Side-chain swaps in a minibinder against bacteriohemerythrin

A phenylalanine stands out from one helix of the binding site on bacteriohemerythrin from Eubacteriales, with a histidine one turn away and a stretch of leucines, isoleucines and valines alongside. The binder is a 65-residue minibinder that lays its second and third helices across this surface, while its first helix reaches a lysine at the edge. Every structure and binding effect described here is a prediction, and nothing has been measured.

Target sequence: METGNELIDSEHRMLFDAINQLLDACATGSGRTQITQTAQFLADYVDQHFSDEEKLQRENEYPHYKSHHTFHIKYKEMIRNLSNEFKHSEVTVQKVGELNRLVSILISHIKSEDKRLANYLKGQDV

Starting binder sequence: SPLTDEEVEELGEMFAEIAEEGKRTGDYKKAVRLLRKELNKLYKRGPSAIPAMFHVLMAARNLAV

The two are predicted to dock like this:
Amino acid sequence: METGNELIDSEHRMLFDAINQLLDACATGSGRTQITQTAQFLADYVDQHFSDEEKLQRENEYPHYKSHHTFHIKYKEMIRNLSNEFKHSEVTVQKVGELNRLVSILISHIKSEDKRLANYLKGQDV
Amino acid sequence: SPLTDEEVEELGEMFAEIAEEGKRTGDYKKAVRLLRKELNKLYKRGPSAIPAMFHVLMAARNLAV
């Protein structure tokens, strides 16, 4: 229980700090240079979030673990490839659009799959 | 009180509008101030607001380009 809360609190603070860093850069006119670091942040965040979620799923014998794991593998590959593109080539409108698309996919995944897991855990309580 | 999926989407649309207005007017500091205000509100709600916080990230990214 506390371990899950500590990991979720860590993810919450990571995201808050990353958004503030990007906003600070936007206010000082250096937002485009911060975009590469945003892609790297997303890769790091996803590694931690999926690891934390899978730990909770395993500890509670969540029946949909395999489908979550499959999505996690595919998503991590996509975001790591994009992060590498940002590191090794110029920032383009196309790459920034791809970053936005991956963030949208992540939002949808968090909303739907975290809800399914939460409902499963509630169903175990009497 | 977690945010509903509809509330998250409505907030995302509002954040996107703030970023678009900032780009249109060139007033990046105002757009940042408004987005940070909304981010702080979401952060106070706790981790359940993480999906909506990602919409602030998307708006800030849009503002950055």
């Amino acid at each position: 229980m506390e371990t899950g809360n500590e990991l979720i609190d860590s993810e919450h603070r990571m995201l808050f700090d990353a958004i503030n860093q990007l906003l600070d850069a936007c206010a000082t006119g250096s937002g485009r240079t911060q975009i590469t670091q945003t892609a790297q942040f997303l890769a790091d965040y996803v590694d931690q979030h999926f690891s934390d979620e899978e730990k909770l799923q395993r500890e509670n014998e969540y029946p949909h673990y395999k489908s979550h794991h499959t999505f996690h593998i595919k998503y991590k590959e996509m975001i790591r490839n994009l992060s590498n593109e940002f590191k090794h080539s110029e920032v383009t409108v196309q790459k920034v659009g791809e970053l936005n698309r991956l963030v949208s996919i992540l939002i949808s995944h968090i909303k739907s799959e975290d809800k399914r897991l939460a409902n499963y855990l509630k169903g175990q309580d009497v | 009180s977690p945010l509903t999926d509809e509330e998250v989407e409505e907030l995302g649309e509002m954040f996107a509008e703030i970023a678009e207005e900032g780009k249109r007017t060139g007033d990046y500091k105002k757009a940042v101030r408004l987005l940070r205000k909304e981010l702080n509100k979401l952060y106070k709600r706790g981790p359940s607001a993480i999906p909506a916080m990602f919409h602030v990230l998307m708006a800030a990214r849009n503002l950055a380009v």

Each step makes one or more swaps in the parent, meaning the best design so far, and is judged against that parent. All swaps are in the binder.

Step 1. With N40→E/F54→L, predicted affinity rises. In helix 3, binder F54 reaches target L15, L42, Y45, V103, L106, I107 and I110, whereas the smaller leucine keeps only L15, L106 and I107. In helix 2, binder N40 merely grazes target F16, and the glutamate rests against the ring. Binder L57 loses target T38. The leucine may fit more easily, or the glutamate may add useful packing, but the effects cannot be separated. Both swaps pass into the new parent.

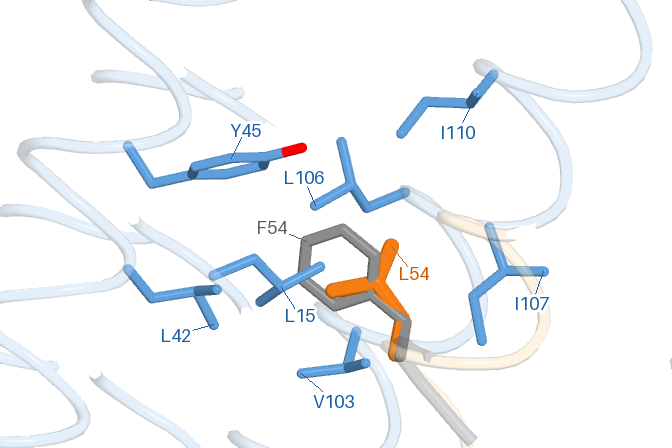
F54→L among target L15, L42, Y45, V103, L106, I107 and I110, with the old side chain gray, the new one orange and the target's residues blue. In every panel, a dashed line is a polar contact in that particular model; the description keeps to bonds found in a majority of the models.

Step 2. H55→Y leaves predicted affinity essentially unchanged. Either ring lies against target I107 from helix 3, so the larger one finds no new partner. Gains elsewhere, including a salt bridge from binder E9 to target K111, bring no net benefit, and the parent keeps H55.

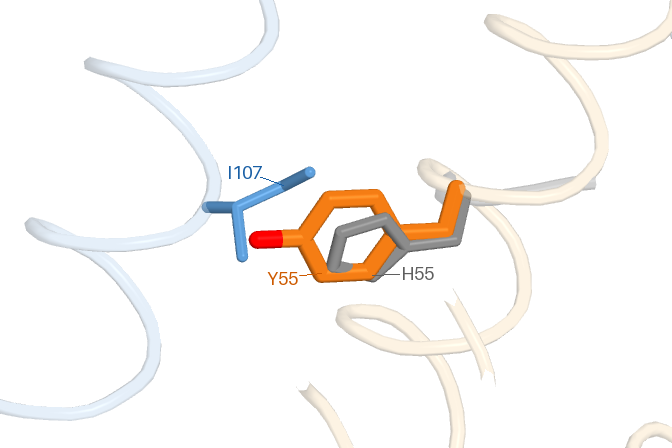
H55→Y beside target I107.

Step 3. L57→M is computed to be favorable. In the parent, this helix 3 leucine touches target I19 and L42; methionine keeps I19 and exchanges L42 for F41. Nearby, binder L54 gains target V103, and binder M58 meets target N100 and forms a backbone hydrogen bond to it, although binder R61 loses target V96. A flexible, unbranched side chain probably suits this hydrophobic recess and lets the helix settle. M57 is carried forward.

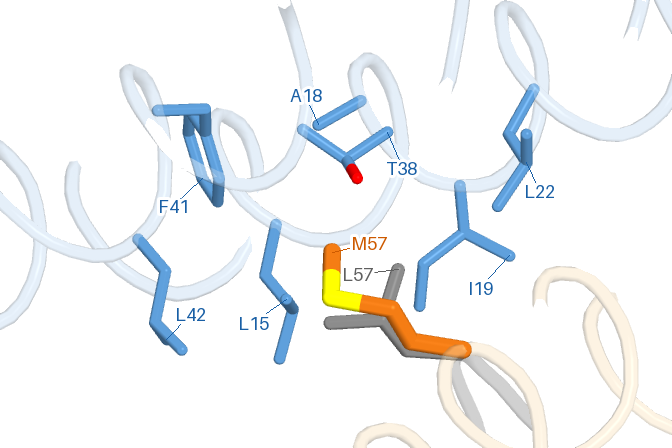
L57→M surrounded by target L15, I19, L22, T38, F41 and L42.

Step 4. Predicted affinity falls sharply with A60→L. The alanine in helix 3 lies against target L22 and L23, and leucine adds C26. Binder M57 also picks up target L22 and T38, but the links from binder L54 to target V103 and from binder M58 to target N100 disappear. The likely explanation is that a methyl group already fills the space, so extra bulk displaces the helix. The swap is discarded.

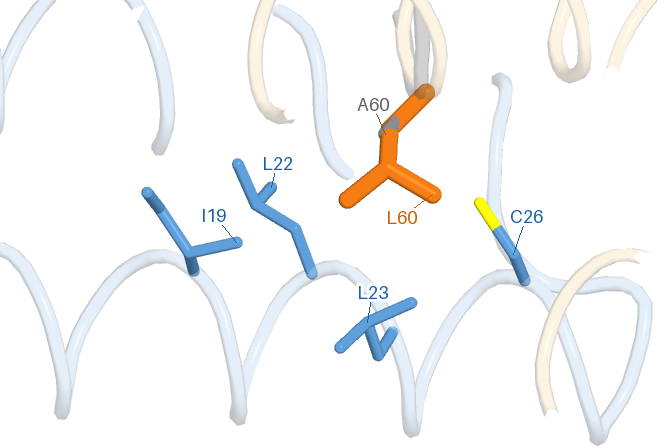
A60→L facing target I19, L22, L23 and C26.

Step 5. D5→E is computed to be strongly unfavorable. From helix 1, the parent's aspartate touches target K111 and forms a salt bridge with target K115; glutamate retains only the K111 contact. Hydrogen bonds from binder M58 to target N100 and from binder R61 to target T38 also go, while binder M57 gains T38. Since the charge is the same, the added methylene may put the carboxylate in the wrong place. D5 stays.

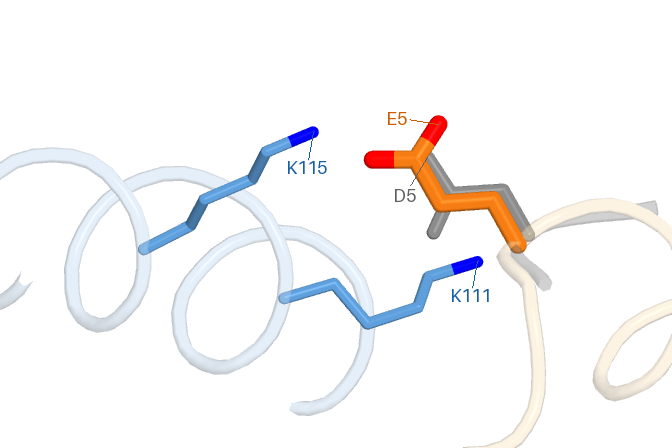
D5→E near target K111 and K115.

Step 6. With M57→R, predicted affinity falls steeply. The methionine rests against target I19 and F41, but the arginine variant cannot be placed reliably on the target, so its contacts are unknown. Burying a charge among nonpolar side chains is usually costly and is a plausible cause. The parent retains methionine.

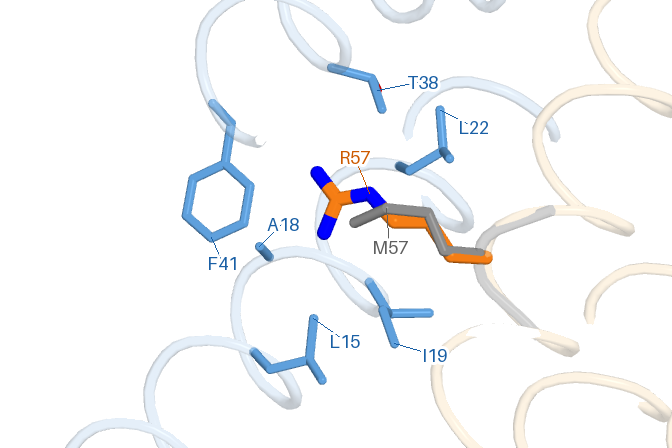
M57→R at the site formed by target L15, A18, I19, L22, T38 and F41.

Step 7. The pair D5→N/V32→I lowers predicted affinity. Asparagine stays against target K111 but lacks the charge for a salt bridge with K115. In helix 2, isoleucine meets target L23, C26 and A27 just as valine does. Helix 3 also rearranges, with binder M57 gaining contacts while binder L54 loses target V103 and binder M58 loses target N100. The missing salt bridge would agree with step 5, though the isoleucine may contribute. Neither swap is kept.

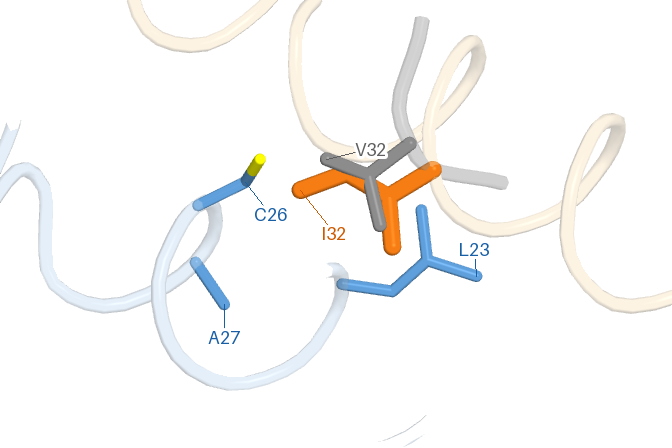
V32→I against target L23, C26 and A27.

Step 8. E9→W is computed to be unfavorable. Neither side chain makes lasting contact with the target from this helix 1 position, so the contacts do not explain the loss. Removing an acid near target K111 or exposing a large aromatic ring might matter. The parent keeps E9.

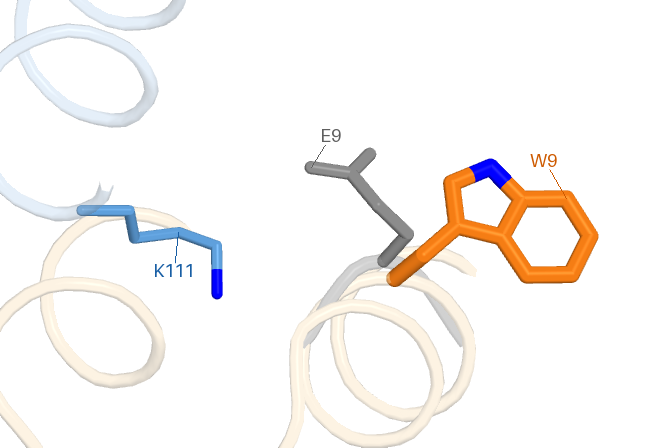
E9→W in the vicinity of target K111.

Step 9. R45→H has no clear effect on predicted affinity. The position lies at the end of helix 2, where neither arginine nor histidine consistently touches the target. With no interaction to gain or lose, the result is unsurprising, and the swap is not adopted.

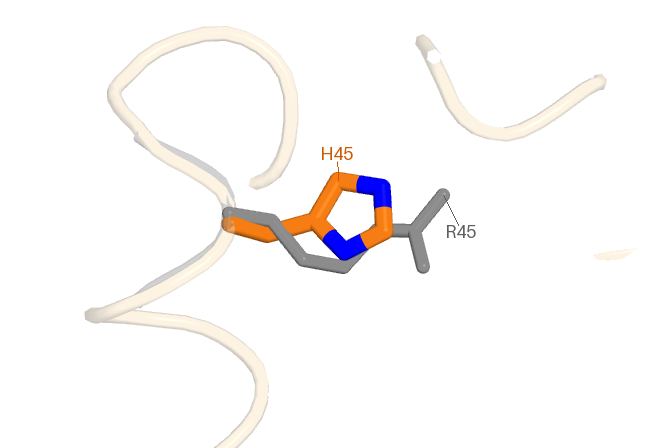
R45→H, with no target residue near enough to be drawn.

Step 10. Predicted affinity holds steady with E40→I. Isoleucine leans on target F16 as the glutamate does. This suggests that the contact needs only some aliphatic surface and does not depend on the negative charge. E40 remains in the parent.

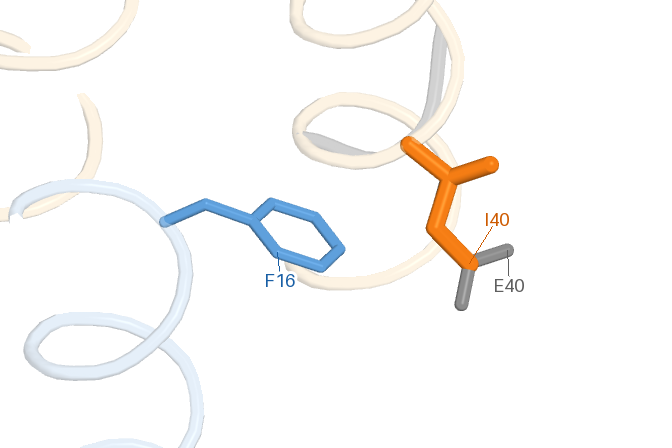
E40→I next to target F16.

Step 11. R61→M raises predicted affinity. The arginine in helix 3 hydrogen-bonds to target T38, including its backbone, and to N100, and it touches L99. Methionine gives up those bonds and nestles among target L22, I35, T38 and L99. Binder M57 now also reaches target T38 and L42, and binder A64 forms a backbone-to-backbone hydrogen bond with target R32. The pocket is mostly nonpolar, so filling it with an uncharged chain is probably worth more than the lost bonds. This design becomes the parent.

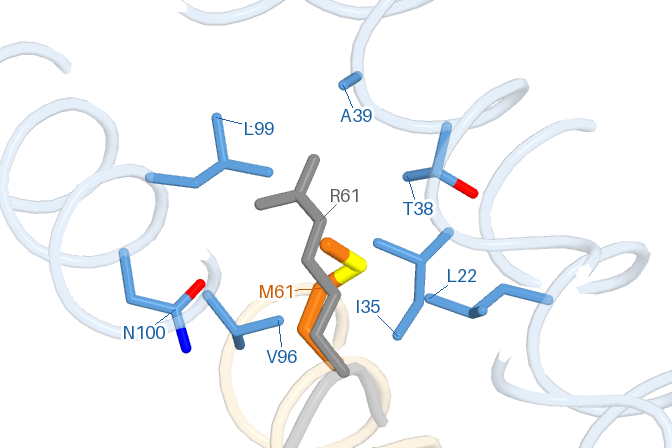
R61→M in the pocket bordered by target L22, I35, T38, V96, L99 and N100.

Step 12. L39→F/L54→M is computed to be neutral. In helix 2, phenylalanine keeps the leucine's contacts with target F16 and I19 and adds N20. Methionine at 54 keeps target L15, L106 and I107, trading V103 for Y45 and I110. Elsewhere, binder V65 gains target T92, while binder E40, Y43 and P51 lose target F16, R13 and I110, respectively. The gains and losses may cancel, and the parent is unchanged.

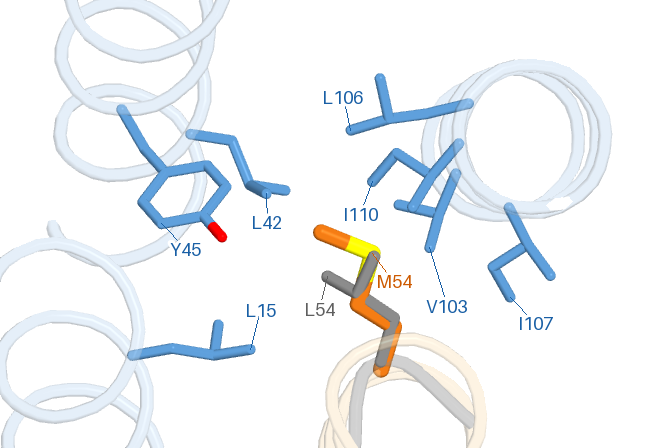
L54→M among target L15, L42, Y45, V103, L106, I107 and I110.

Step 13. With Y28→V/A64→D, predicted affinity stays about level. Valine in helix 2 touches target C26, which the tyrosine only brushes. Near the end of helix 3, aspartate hydrogen-bonds to the backbone of target G31 but loses the alanine's contact with I35 and its backbone bond to R32. The hydrogen bond from binder M58 to target N100 also goes, so losing it does not always carry a net penalty. Neither swap is retained.

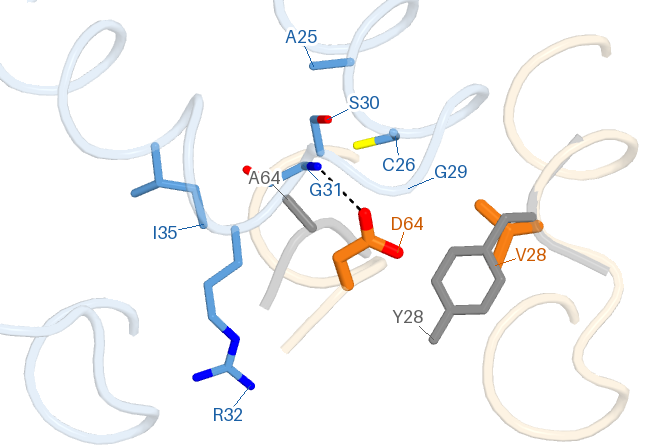
A64→D and Y28→V near target C26, G31, R32 and I35.

Step 14. V56→L makes little difference to predicted affinity. The valine in helix 3 sits against target I19, whereas leucine only skims I19 and L23. Binder M57 gains target L15, and binder P51 and A60 lose target I110 and L23, respectively. The longer side chain appears to redistribute the packing without improving it, and V56 stays.

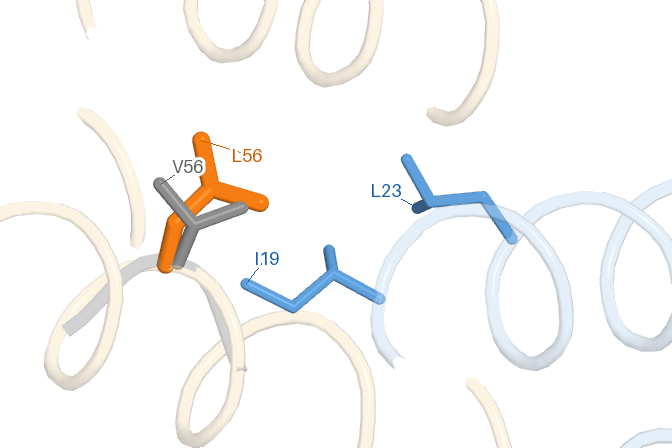
V56→L beside target I19 and L23.

Step 15. V32→A is computed to be roughly neutral. Alanine still meets target L23 and A27 but no longer reaches C26. That contact therefore seems to add little, and this helix 2 position tolerates a smaller side chain. The parent keeps its valine.

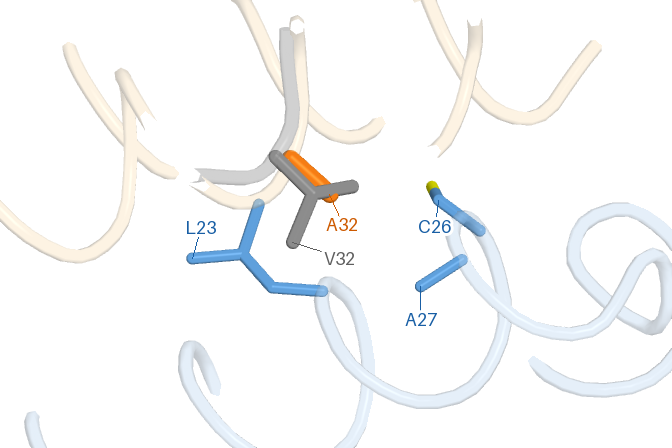
V32→A facing target L23, C26 and A27.

Step 16. Predicted affinity is much the same after L42→F. The binder's leucine in helix 2 has no persistent target partner, and phenylalanine comes only marginally within reach of target H12. Binder V65 gains target T92 as binder V56 loses target I19. The ring is probably too peripheral to help, and it is not carried forward.

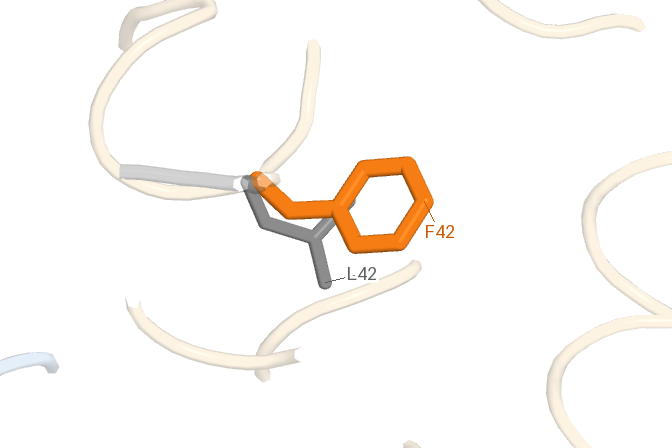
L42→F in the binder, with no target residue close enough to show.

Step 17. E40→V produces no appreciable change in predicted affinity. Valine maintains the contact with target F16, while binder V65 loses target I35. As in step 10, a nonpolar side chain serves about as well as glutamate, so the parent stands.

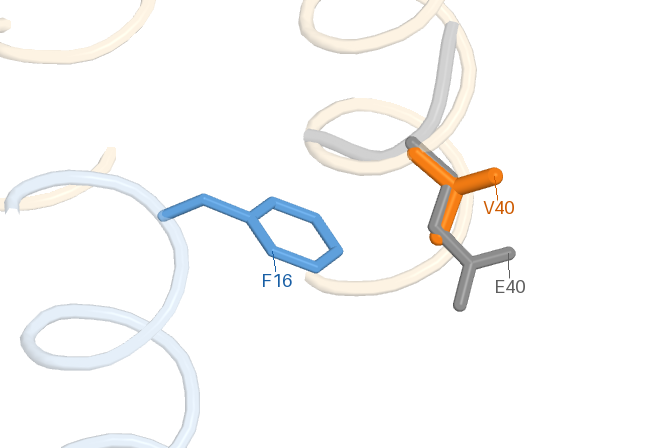
E40→V against target F16.

Step 18. R36→Q/P51→K leaves predicted affinity about where it is. In helix 2, glutamine preserves the arginine's hydrogen bond to target N20 and contact with L23, but replaces the salt bridge to D24 with a hydrogen bond. In helix 3, lysine keeps the proline's contacts with target I110 and K111 and adds a salt bridge to D114. Smaller packing changes occur at binder E40, M61 and V65. One salt bridge may compensate for the other, and the pair is not adopted.

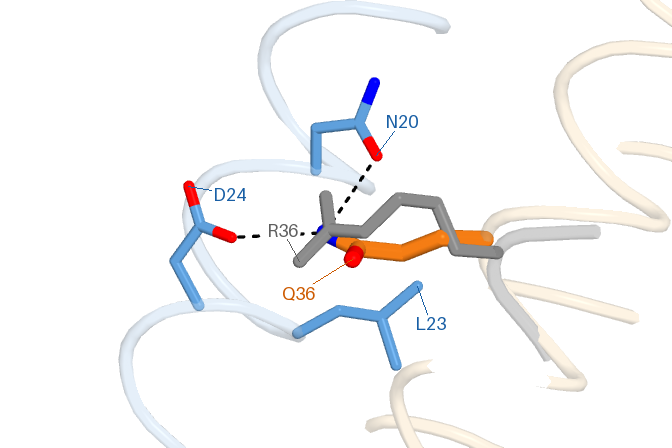
R36→Q beside target N20, L23 and D24.

The best design overall comes from step 11 and carries N40→E/F54→L/L57→M/R61→M. Its predicted affinity is far above that of the starting binder, and its interface is modelled with confidence.

Final binder sequence: SPLTDEEVEELGEMFAEIAEEGKRTGDYKKAVRLLRKELEKLYKRGPSAIPAMLHVMMAAMNLAV

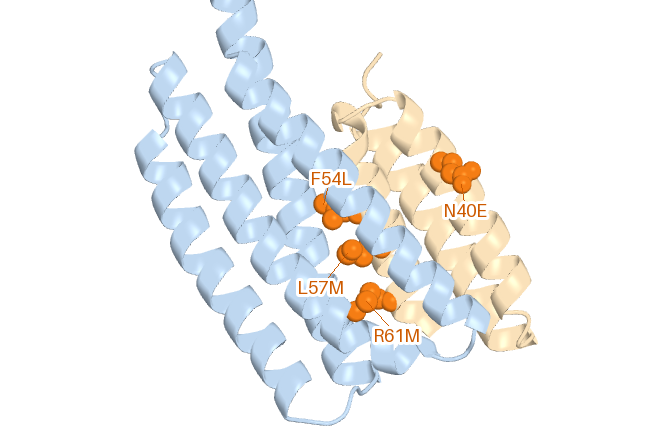
The whole final complex, with the target pale blue, the binder pale orange and the side chains that differ from the start shown as orange spheres.

The predictions favor a nonpolar face on binder helix 3 with side chains matched to the space available. The clearest preferences are for methionine at 57, against target I19, T38, F41 and L42, and methionine at 61, against target L22, I35, T38 and L99. Arginine is disfavored at both, even where it makes hydrogen bonds. Binder position 60 should stay small opposite target L22 and L23. Leucine at 54 suits the patch around target L15 and I107, although its benefit is seen only together with N40→E.

Around target H12 and F16, the modelled interface rests on the largely hydrophobic side chains of binder L39, Y43, P47, I50 and M53, though their individual importance is untested. At the polar rim, the predictions favor aspartate at binder position 5, paired with target K115, and glutamate over tryptophan at 9. Binder position 40 accepts glutamate, isoleucine or valine, and 32, 42, 45, 55 and 56 each tolerate a swap without gain. The changes to avoid are a charge in the hydrophobic center, added bulk at 60, and loss of the salt bridge from position 5.